# Redesigning a minibinder for a universal stress protein

The target was a universal stress protein from Thermodesulfobacteriales.

Target sequence: MGYKHILIPIDGSEVSFKAVERAIDLAKQYNAKITILYVIPKGGEFIDLFNLKSVRQAFEEEAHKYFEKARNITKAQNISAGFRLAEGKPWEKIIETVKNLHCDLIVMGSHGRGRIEKFLIGSCTKRVLSEAPCPVLVVKE

Starting minibinder sequence: MERRFRHGDLEIKLSAYNDEKTGNSRLTIEIYSRELGESVYELYLPRLISESDFERFYRELIEVLNRLPRSASPDEKERAIVFFALDFARRE

Computed backbone of the complex, before any changes:
Amino acid sequence: MGYKHILIPIDGSEVSFKAVERAIDLAKQYNAKITILYVIPKGGEFIDLFNLKSVRQAFEEEAHKYFEKARNITKAQNISAGFRLAEGKPWEKIIETVKNLHCDLIVMGSHGRGRIEKFLIGSCTKRVLSEAPCPVLVVKE
Amino acid sequence: MERRFRHGDLEIKLSAYNDEKTGNSRLTIEIYSRELGESVYELYLPRLISESDFERFYRELIEVLNRLPRSASPDEKERAIVFFALDFARRE
């Protein structure tokens, strides 16, 4: 009858955690599962840096920190959430995860960690919007 | 496509834009109230929205708002609008 599984990509930005909070409201309404996804960037502009073990460890530590923050938000609302860590191009992994988990809604921020003005759509978000097999709710600040 | 209306202290603008090249659409909901200020919701769909479906969404949203208690706060009305838009996105 309603949405059953919501995917929330995060990247550490404030708007990505606002997307988590919005998705919790929706999950309560629809009794939906939520999955929070963090993608460690790999390939493209990060390929040489990611091959360094110290750099990879830093990204993994950031992932843990962001998942802990998201977990605190979900615990405060008594909502159980799945957490997924992926490596690669963020937009590709978001689409892949949606398809593999059969998510029927994506809730994501309008921009990522980069210095993008709050009313502009980021490049990752633009690519997700063009490829998603399900509705995408874009959260703005 | 665009529709505007008022409901109590809320001013609401609904718009839909079809990208025929990608087959995708965007449903935009702008809500203004003195209490909450302006809220903008963008819902992207992997399909086009017909003019008749958009008109039905508009008419049915007004009915949803009219069924709310007169004591409903602007925040409660805003949540109802967003939930109805997501139900529309799922059905259409």
């Amino acid at each position: 009858m309603g949405y059953k599984h919501i995917l929330i990509p995060i990247d550490g930005s404030e708007v990505s955690f606002k997307a988590v909070e919005r998705a919790i409201d929706l999950a309560k309404q629809y009794n939906a599962k939520i999955t929070i996804l963090y993608v460690i960037p790999k390939g493209g502009e990060f390929i040489d840096l990611f091959n360094l073990k110290s750099v990879r460890q830093a990204f993994e530590e950031e992932a843990h920190k962001y998942f802990e923050k998201a977990r605190n938000i979900t615990k405060a609302q008594n909502i159980s959430a799945g957490f997924r860590l992926a490596e690669g191009k963020p937009w590709e992994k978001i689409i892949e995860t949606v398809k593999n988990l059969h998510c029927d809604l994506i809730v994501m921020g309008s921009h990522g960690r980069g210095r993008i003005e709050k009313f502009l759509i980021g490049s990752c978000t633009k690519r997700v919007l063009s490829e998603a097999p399900c509705p995408v709710l874009v959260v703005k600040e | 496509m665009e529709r505007r209306f008022r409901h109590g202290d809320l001013e609401i603008k609904l718009s839909a834009y079809n990208d025929e090249k990608t087959g995708n659409s965007r449903l935009t909901i702008e809500i203004y109230s003195r209490e909450l200020g302006e809220s903008v919701y963008e819902l992207y769909l992997p399909r086009l929205i017909s003019e008749s479906d958009f008109e039905r969404f508009y008419r049915e949203l007004i009915e949803v708002l009219n069924r709310l208690p007169r004591s409903a706060s602007p925040d409660e009305k805003e949540r109802a609008i967003v939930f109805f838009a997501l139900d529309f996105a799922r059905r259409e």

Every structure and binding effect described here came from computation, and none was measured in an experiment.

1. Replacing binder Arg90 with Lys, in the second helix, was predicted to be helpful. The arginine had hydrogen-bonded to the backbone of target Met1 and Gly2 and rested against Gly2 and Tyr3. Lysine gave up the hydrogen bonds, kept the packing and formed a salt bridge with target Asp104, while binder Asp87 settled against target Tyr30. The new charge pair may have contributed, though its advantage over the old contacts could depend on the rest of the binder. This variant became the parent sequence, the base for further replacements.

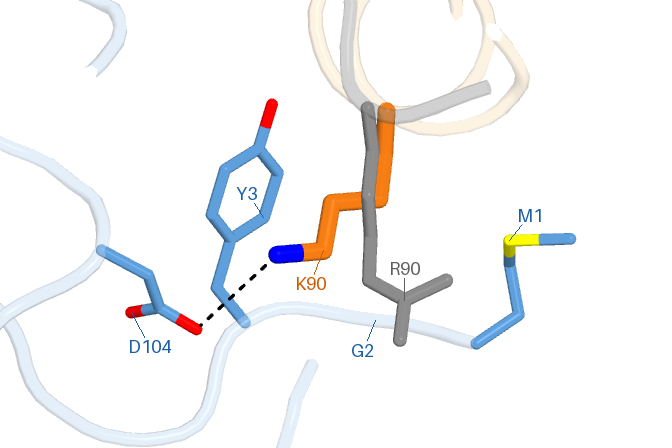
Arg90 to Lys beside target Met1, Gly2, Tyr3 and Asp104, with the old side chain in gray, the new one in orange and target residues in blue. These views use one predicted model apiece and draw its polar contacts as dashes; some don't hold up in repeat predictions, and the text doesn't count them.

2. Leu86 to Lys, one turn earlier in the same helix, sent computed binding down sharply. Leucine had nestled among target Tyr3, Leu26 and Leu105, with a backbone hydrogen bond to Tyr3. The variant could not be placed reliably on the target, so its contacts were unknown. A likely cause was the cost of pulling a charged group out of water and into a hydrophobic patch. Leu86 stayed.

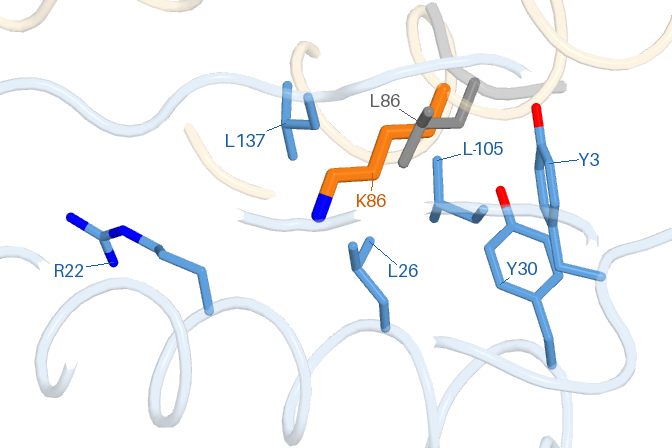
Leu86 to Lys, overlaid on the parent's pose, with target Tyr3, Arg22, Leu26, Tyr30, Leu105 and Leu137.

3. In the binder's fourth strand, Leu43 to Gln was predicted to be very harmful. Leu43 had lain against target Leu137, and its neighbors Glu42 and Tyr44 had made backbone hydrogen bonds with the same target strand. With glutamine, no trustworthy bound arrangement emerged. The leucine pair probably supported the joined strands in a way that a polar amide could not. The replacement was dropped.

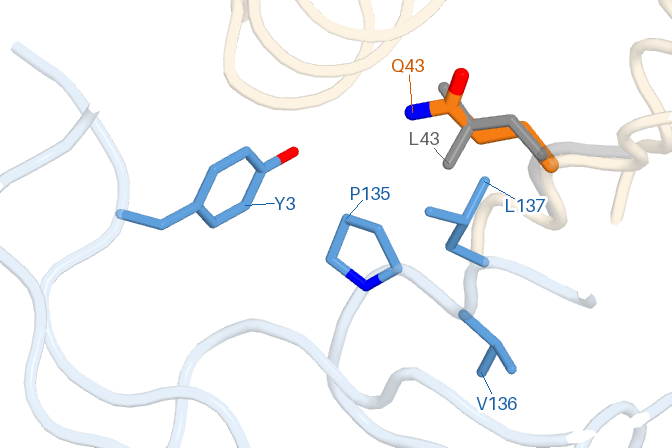
Leu43 to Gln with target Tyr3, Pro135, Val136 and Leu137.

4. With Leu86 to Gln, back in the binder's second helix, computed binding went far down. Where leucine had fitted against target Tyr3, Leu26 and Leu105, there was again no dependable model of the complex to inspect. Glutamine is neutral, so charge alone could not explain both losses at this position. The patch appeared to need a nonpolar partner, and the parent sequence kept its leucine.

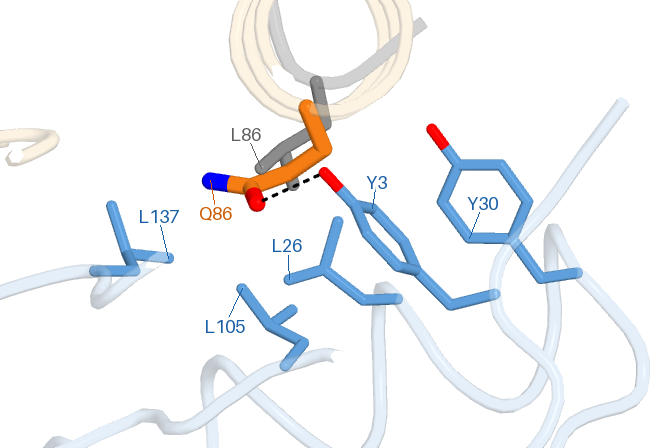
Leu86 to Gln among target Tyr3, Leu26, Tyr30, Leu105 and Leu137.

5. Glu78 to Lys, earlier in that helix, raised computed binding. The glutamate had only grazed target Arg22, and the lysine made no lasting contact with the target. Direct contacts therefore did not explain the gain, although an effect on the binder's own helix or charge balance was possible. Lys78 joined Lys90 in the parent sequence.

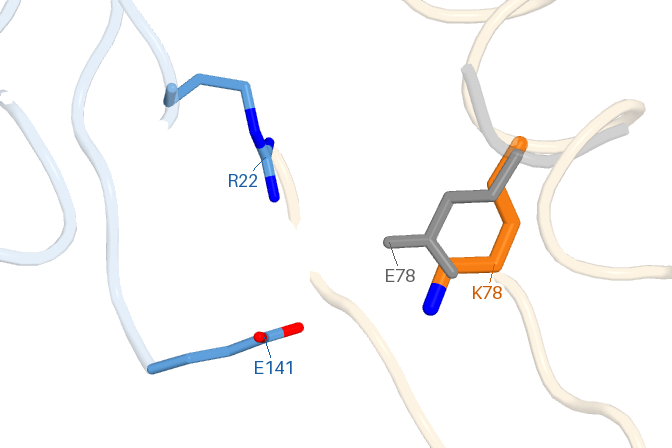
Glu78 to Lys with target Arg22 and Glu141.

6. At the next binder position, Arg79 to Asp was predicted to be strongly harmful. Arginine had formed a salt bridge with target Asp25, whereas aspartate paired with target Arg22. One salt bridge evidently did not substitute for the other, perhaps because the replacement also left a negative charge in the neighborhood of Asp25. Arg79 was retained.

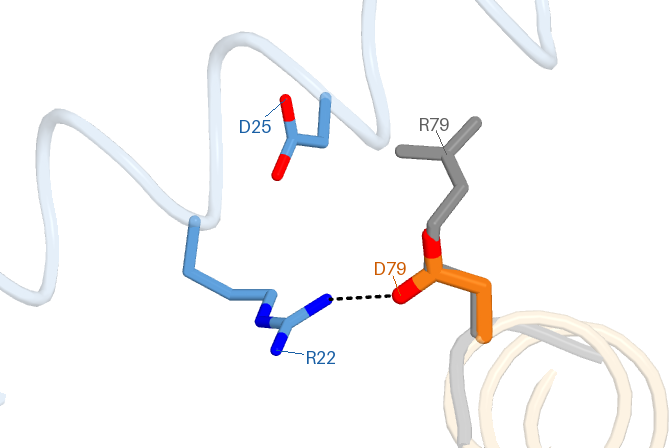
Arg79 to Asp beside target Arg22 and Asp25.

7. Computed binding went up with Tyr41 to Glu, in the binder's fourth strand. Tyrosine had leaned against target Arg22, and glutamate turned that contact into a salt bridge. Binder Leu45 lost its contact with target Pro135, but the charge pair apparently outweighed this. Unlike the aspartate at binder position 79, this acid reached Arg22 without sacrificing the bridge to target Asp25. Glu41 was carried forward.

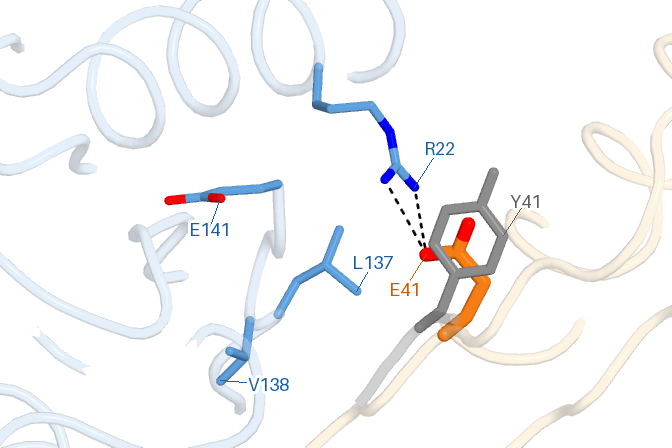
Tyr41 to Glu with target Arg22, Leu137, Val138 and Glu141.

8. Lys90 to Arg, which restored the binder's original residue, was predicted to be harmless, leaving binding about level. The salt bridge to target Asp104 disappeared. Arginine stayed against target Tyr3, added contact with Gly2 and made backbone hydrogen bonds with Met1 and Tyr3. The two sets of interactions seemed comparable in this background, and the contacts did not reveal why lysine had held an advantage earlier. The parent sequence kept Lys90.

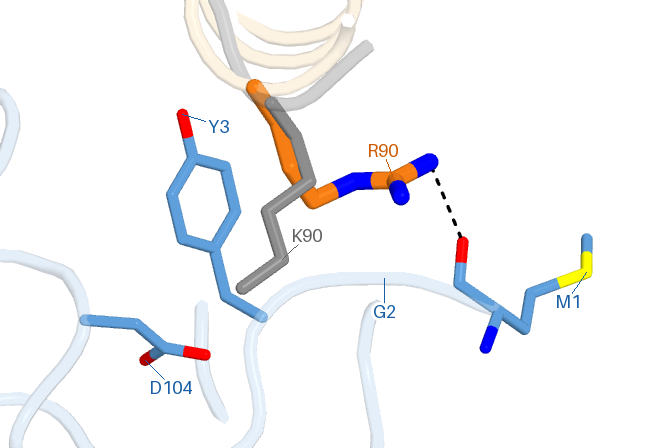
Lys90 to Arg near target Met1, Gly2, Tyr3 and Asp104.

9. In the loop after the binder's fourth strand, Pro46 to Ile lowered computed binding. Proline had fitted along target Pro133, Cys134 and Pro135, but isoleucine reached only Pro133 and Cys134. Elsewhere, binder Val40 gained contact with target Lys140, and binder Lys78 came close to the similarly charged target Arg22. Proline's rigid ring may have held the loop in a shape that matched the target. The replacement was set aside.

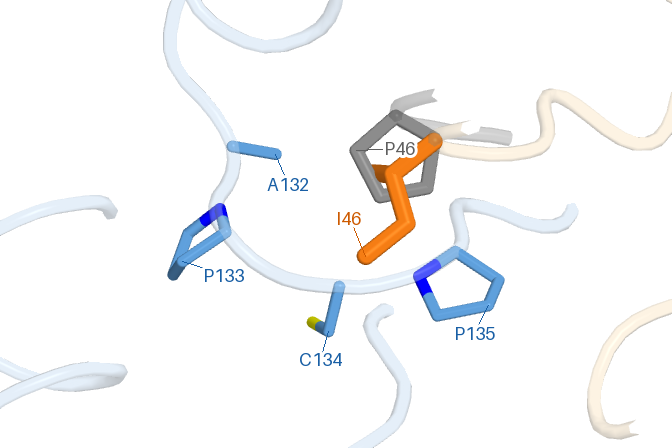
Pro46 to Ile alongside target Ala132, Pro133, Cys134 and Pro135.

10. Glu41 to Asp, in the binder's fourth strand, left computed binding essentially unchanged. Aspartate is one carbon shorter than glutamate, yet it also formed a salt bridge with target Arg22. This suggested that charge mattered more than exact reach, possibly because the long arginine side chain could adjust to either partner. Glu41 remained in the parent sequence.

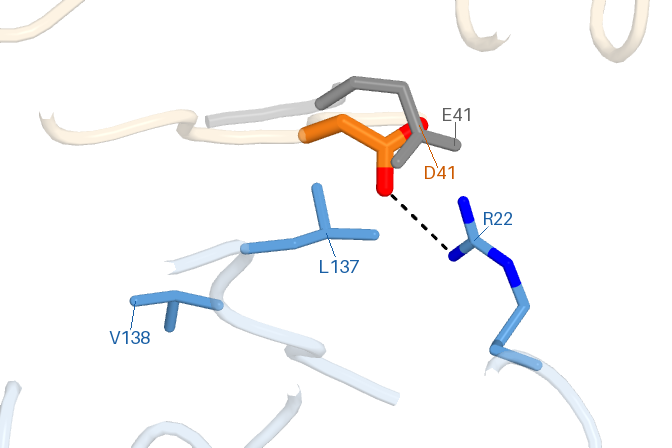
Glu41 to Asp with target Arg22, Leu137 and Val138.

11. At the same binder position, Glu41 to Arg was predicted to be very harmful. The salt bridge with target Arg22 gave way to two positive charges lying close together. Target Pro135 also traded partners, gaining binder Leu45 and losing binder Ala89. Repulsion was the simplest explanation, and it fitted the whole series here: the acids did best, neutral tyrosine fell behind glutamate, and arginine fell far behind it. The variant was discarded.

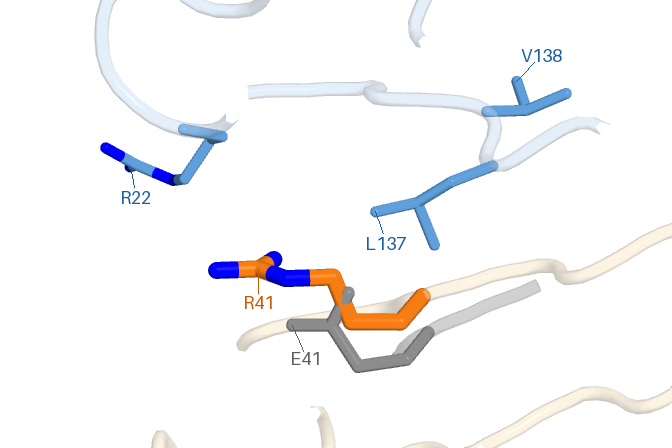
Glu41 to Arg with target Arg22, Leu137 and Val138.

12. Ala89 to Leu, near the end of the binder's second helix, brought computed binding down. Alanine had sat against target Pro135, while leucine lost that contact and only brushed target Tyr3. Binder Pro46 also parted from Pro135, although binder Leu45 moved into contact with it. The larger side chain probably did not fit the space that suited a methyl group. Ala89 stayed.

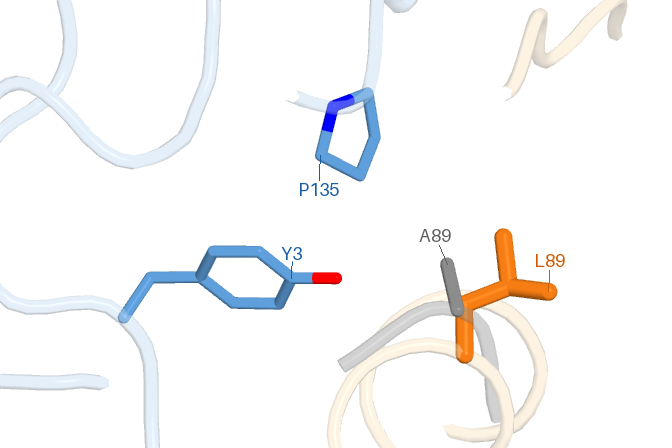
Ala89 to Leu near target Tyr3 and Pro135.

13. Computed binding dropped steeply with Arg79 to Phe in the same helix. The salt bridge to target Asp25 was lost, and the aromatic ring made only glancing contact with that residue. Binder Lys78 also ended up near the positive charge of target Arg22. Since an acid and an aromatic residue had both fared badly here, the pairing with Asp25 seemed important. The parent sequence kept Arg79.

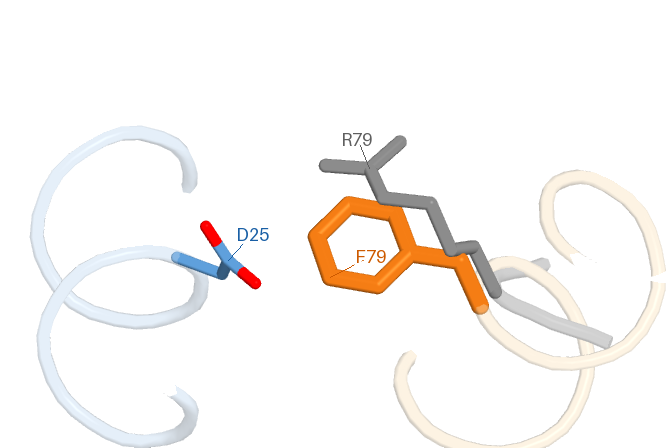
Arg79 to Phe beside target Asp25.

14. Val82 to Asp, one turn further along the binder helix, was predicted to be highly harmful. Valine had scarcely reached target Arg22, and aspartate formed a salt bridge with it, while binder Lys78 drew near the same arginine. The new bridge may not have repaid the cost of placing a charge at the edge of the hydrophobic patch, particularly as binder Glu41 already paired with Arg22. Aspartate also tends to destabilize helices. The replacement was not kept.

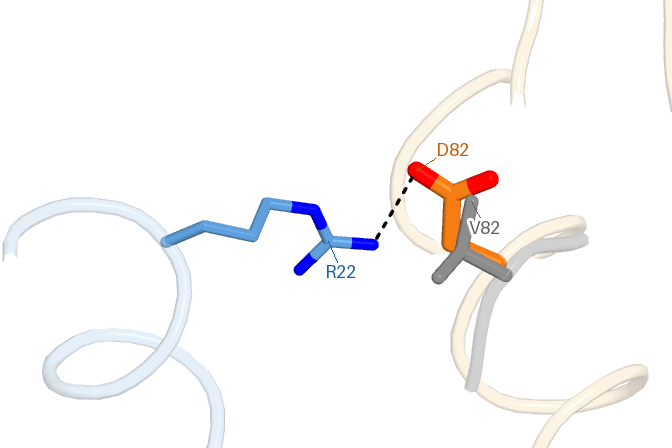
Val82 to Asp beside target Arg22.

15. The binder replacement Lys90 to His was predicted to be harmless, with no clear gain or loss. Histidine gave up the salt bridge to target Asp104, but it lay against target Gly2 and Tyr3 and made backbone hydrogen bonds with both. Like arginine in variant 8, it appeared to compensate through contacts with the start of the target chain. Lys90 stayed in place.

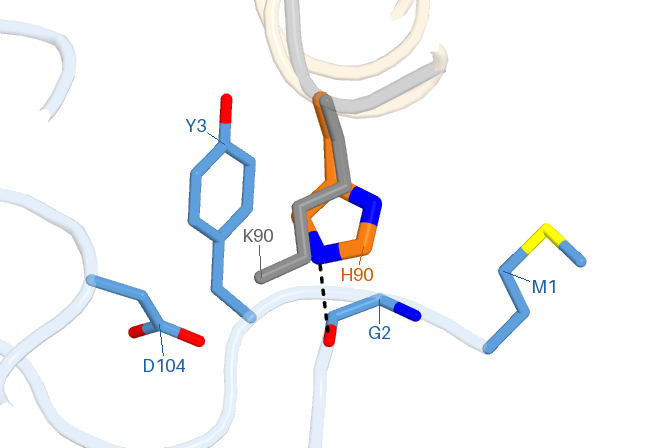
Lys90 to His near target Met1, Gly2, Tyr3 and Asp104.

16. Val82 to Leu, in the binder's second helix, was predicted to be helpful. Valine had made only faint contact with target Arg22. Leucine kept that contact and extended, just as lightly, to target Leu26 and Leu137. The longer nonpolar side chain may have filled out the edge of the hydrophobic patch, and leucine also suits a helix better than valine or aspartate does. Leu82 entered the parent sequence.

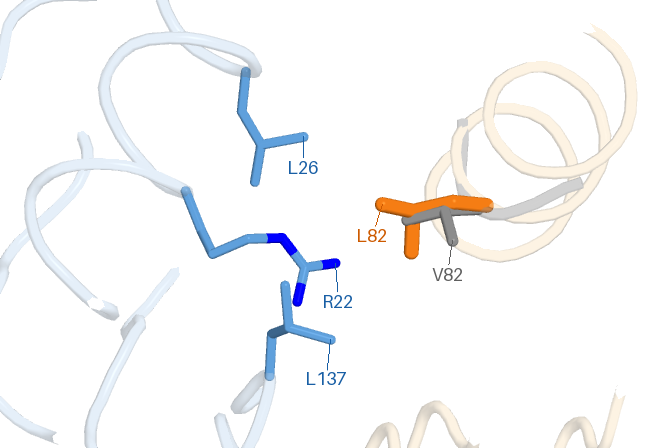
Val82 to Leu with target Arg22, Leu26 and Leu137.

Variant 16 was the best design overall, combining Tyr41 to Glu, Glu78 to Lys, Val82 to Leu and Arg90 to Lys. Its computed binding was far above that of the starting design, and its interface was predicted with confidence.

Final minibinder sequence: MERRFRHGDLEIKLSAYNDEKTGNSRLTIEIYSRELGESVEELYLPRLISESDFERFYRELIEVLNRLPRSASPDEKKRAILFFALDFAKRE

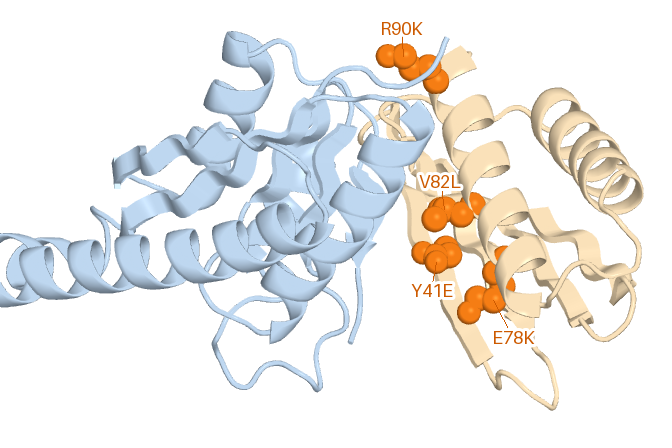
The whole final complex, with the target in pale blue, the binder in pale orange and the side chains that differ from the start as orange spheres.

The predictions favored a binder that paired a strand with the target's own strand and covered the adjoining hydrophobic patch with a helix. On the strand, binder Glu42 and Tyr44 made backbone hydrogen bonds with target Val138 and Val136, while Leu43 met target Leu137. On the helix, binder Leu86 sat among target Tyr3, Leu26, Tyr30 and Leu105. Both leucine positions appeared to need nonpolar side chains, and leucine was also the best residue tried at binder position 82. Around target Pro135, the preference was for a rigid Pro46 and a small Ala89 on the binder. Binder Asn24, Phe83 and Asp87 made further contacts, but like Glu42 and Tyr44 they were never varied, so their importance was untested.

Around that core, the predictions favored carefully placed charges: Glu or Asp at binder position 41 for target Arg22, and Arg at position 79 for target Asp25. Binder position 90 accepted Lys, Arg or His in the later designs, and position 78 preferred Lys to Glu for reasons the contacts did not show. The binder changes to avoid were polar side chains at 43 or 86, a positive charge at 41, loss of Arg79, Ile at 46, Leu at 89 and Asp at 82. A new salt bridge did not guarantee better computed binding, since acids at 41, 79 and 82 all reached target Arg22 and only position 41 benefited.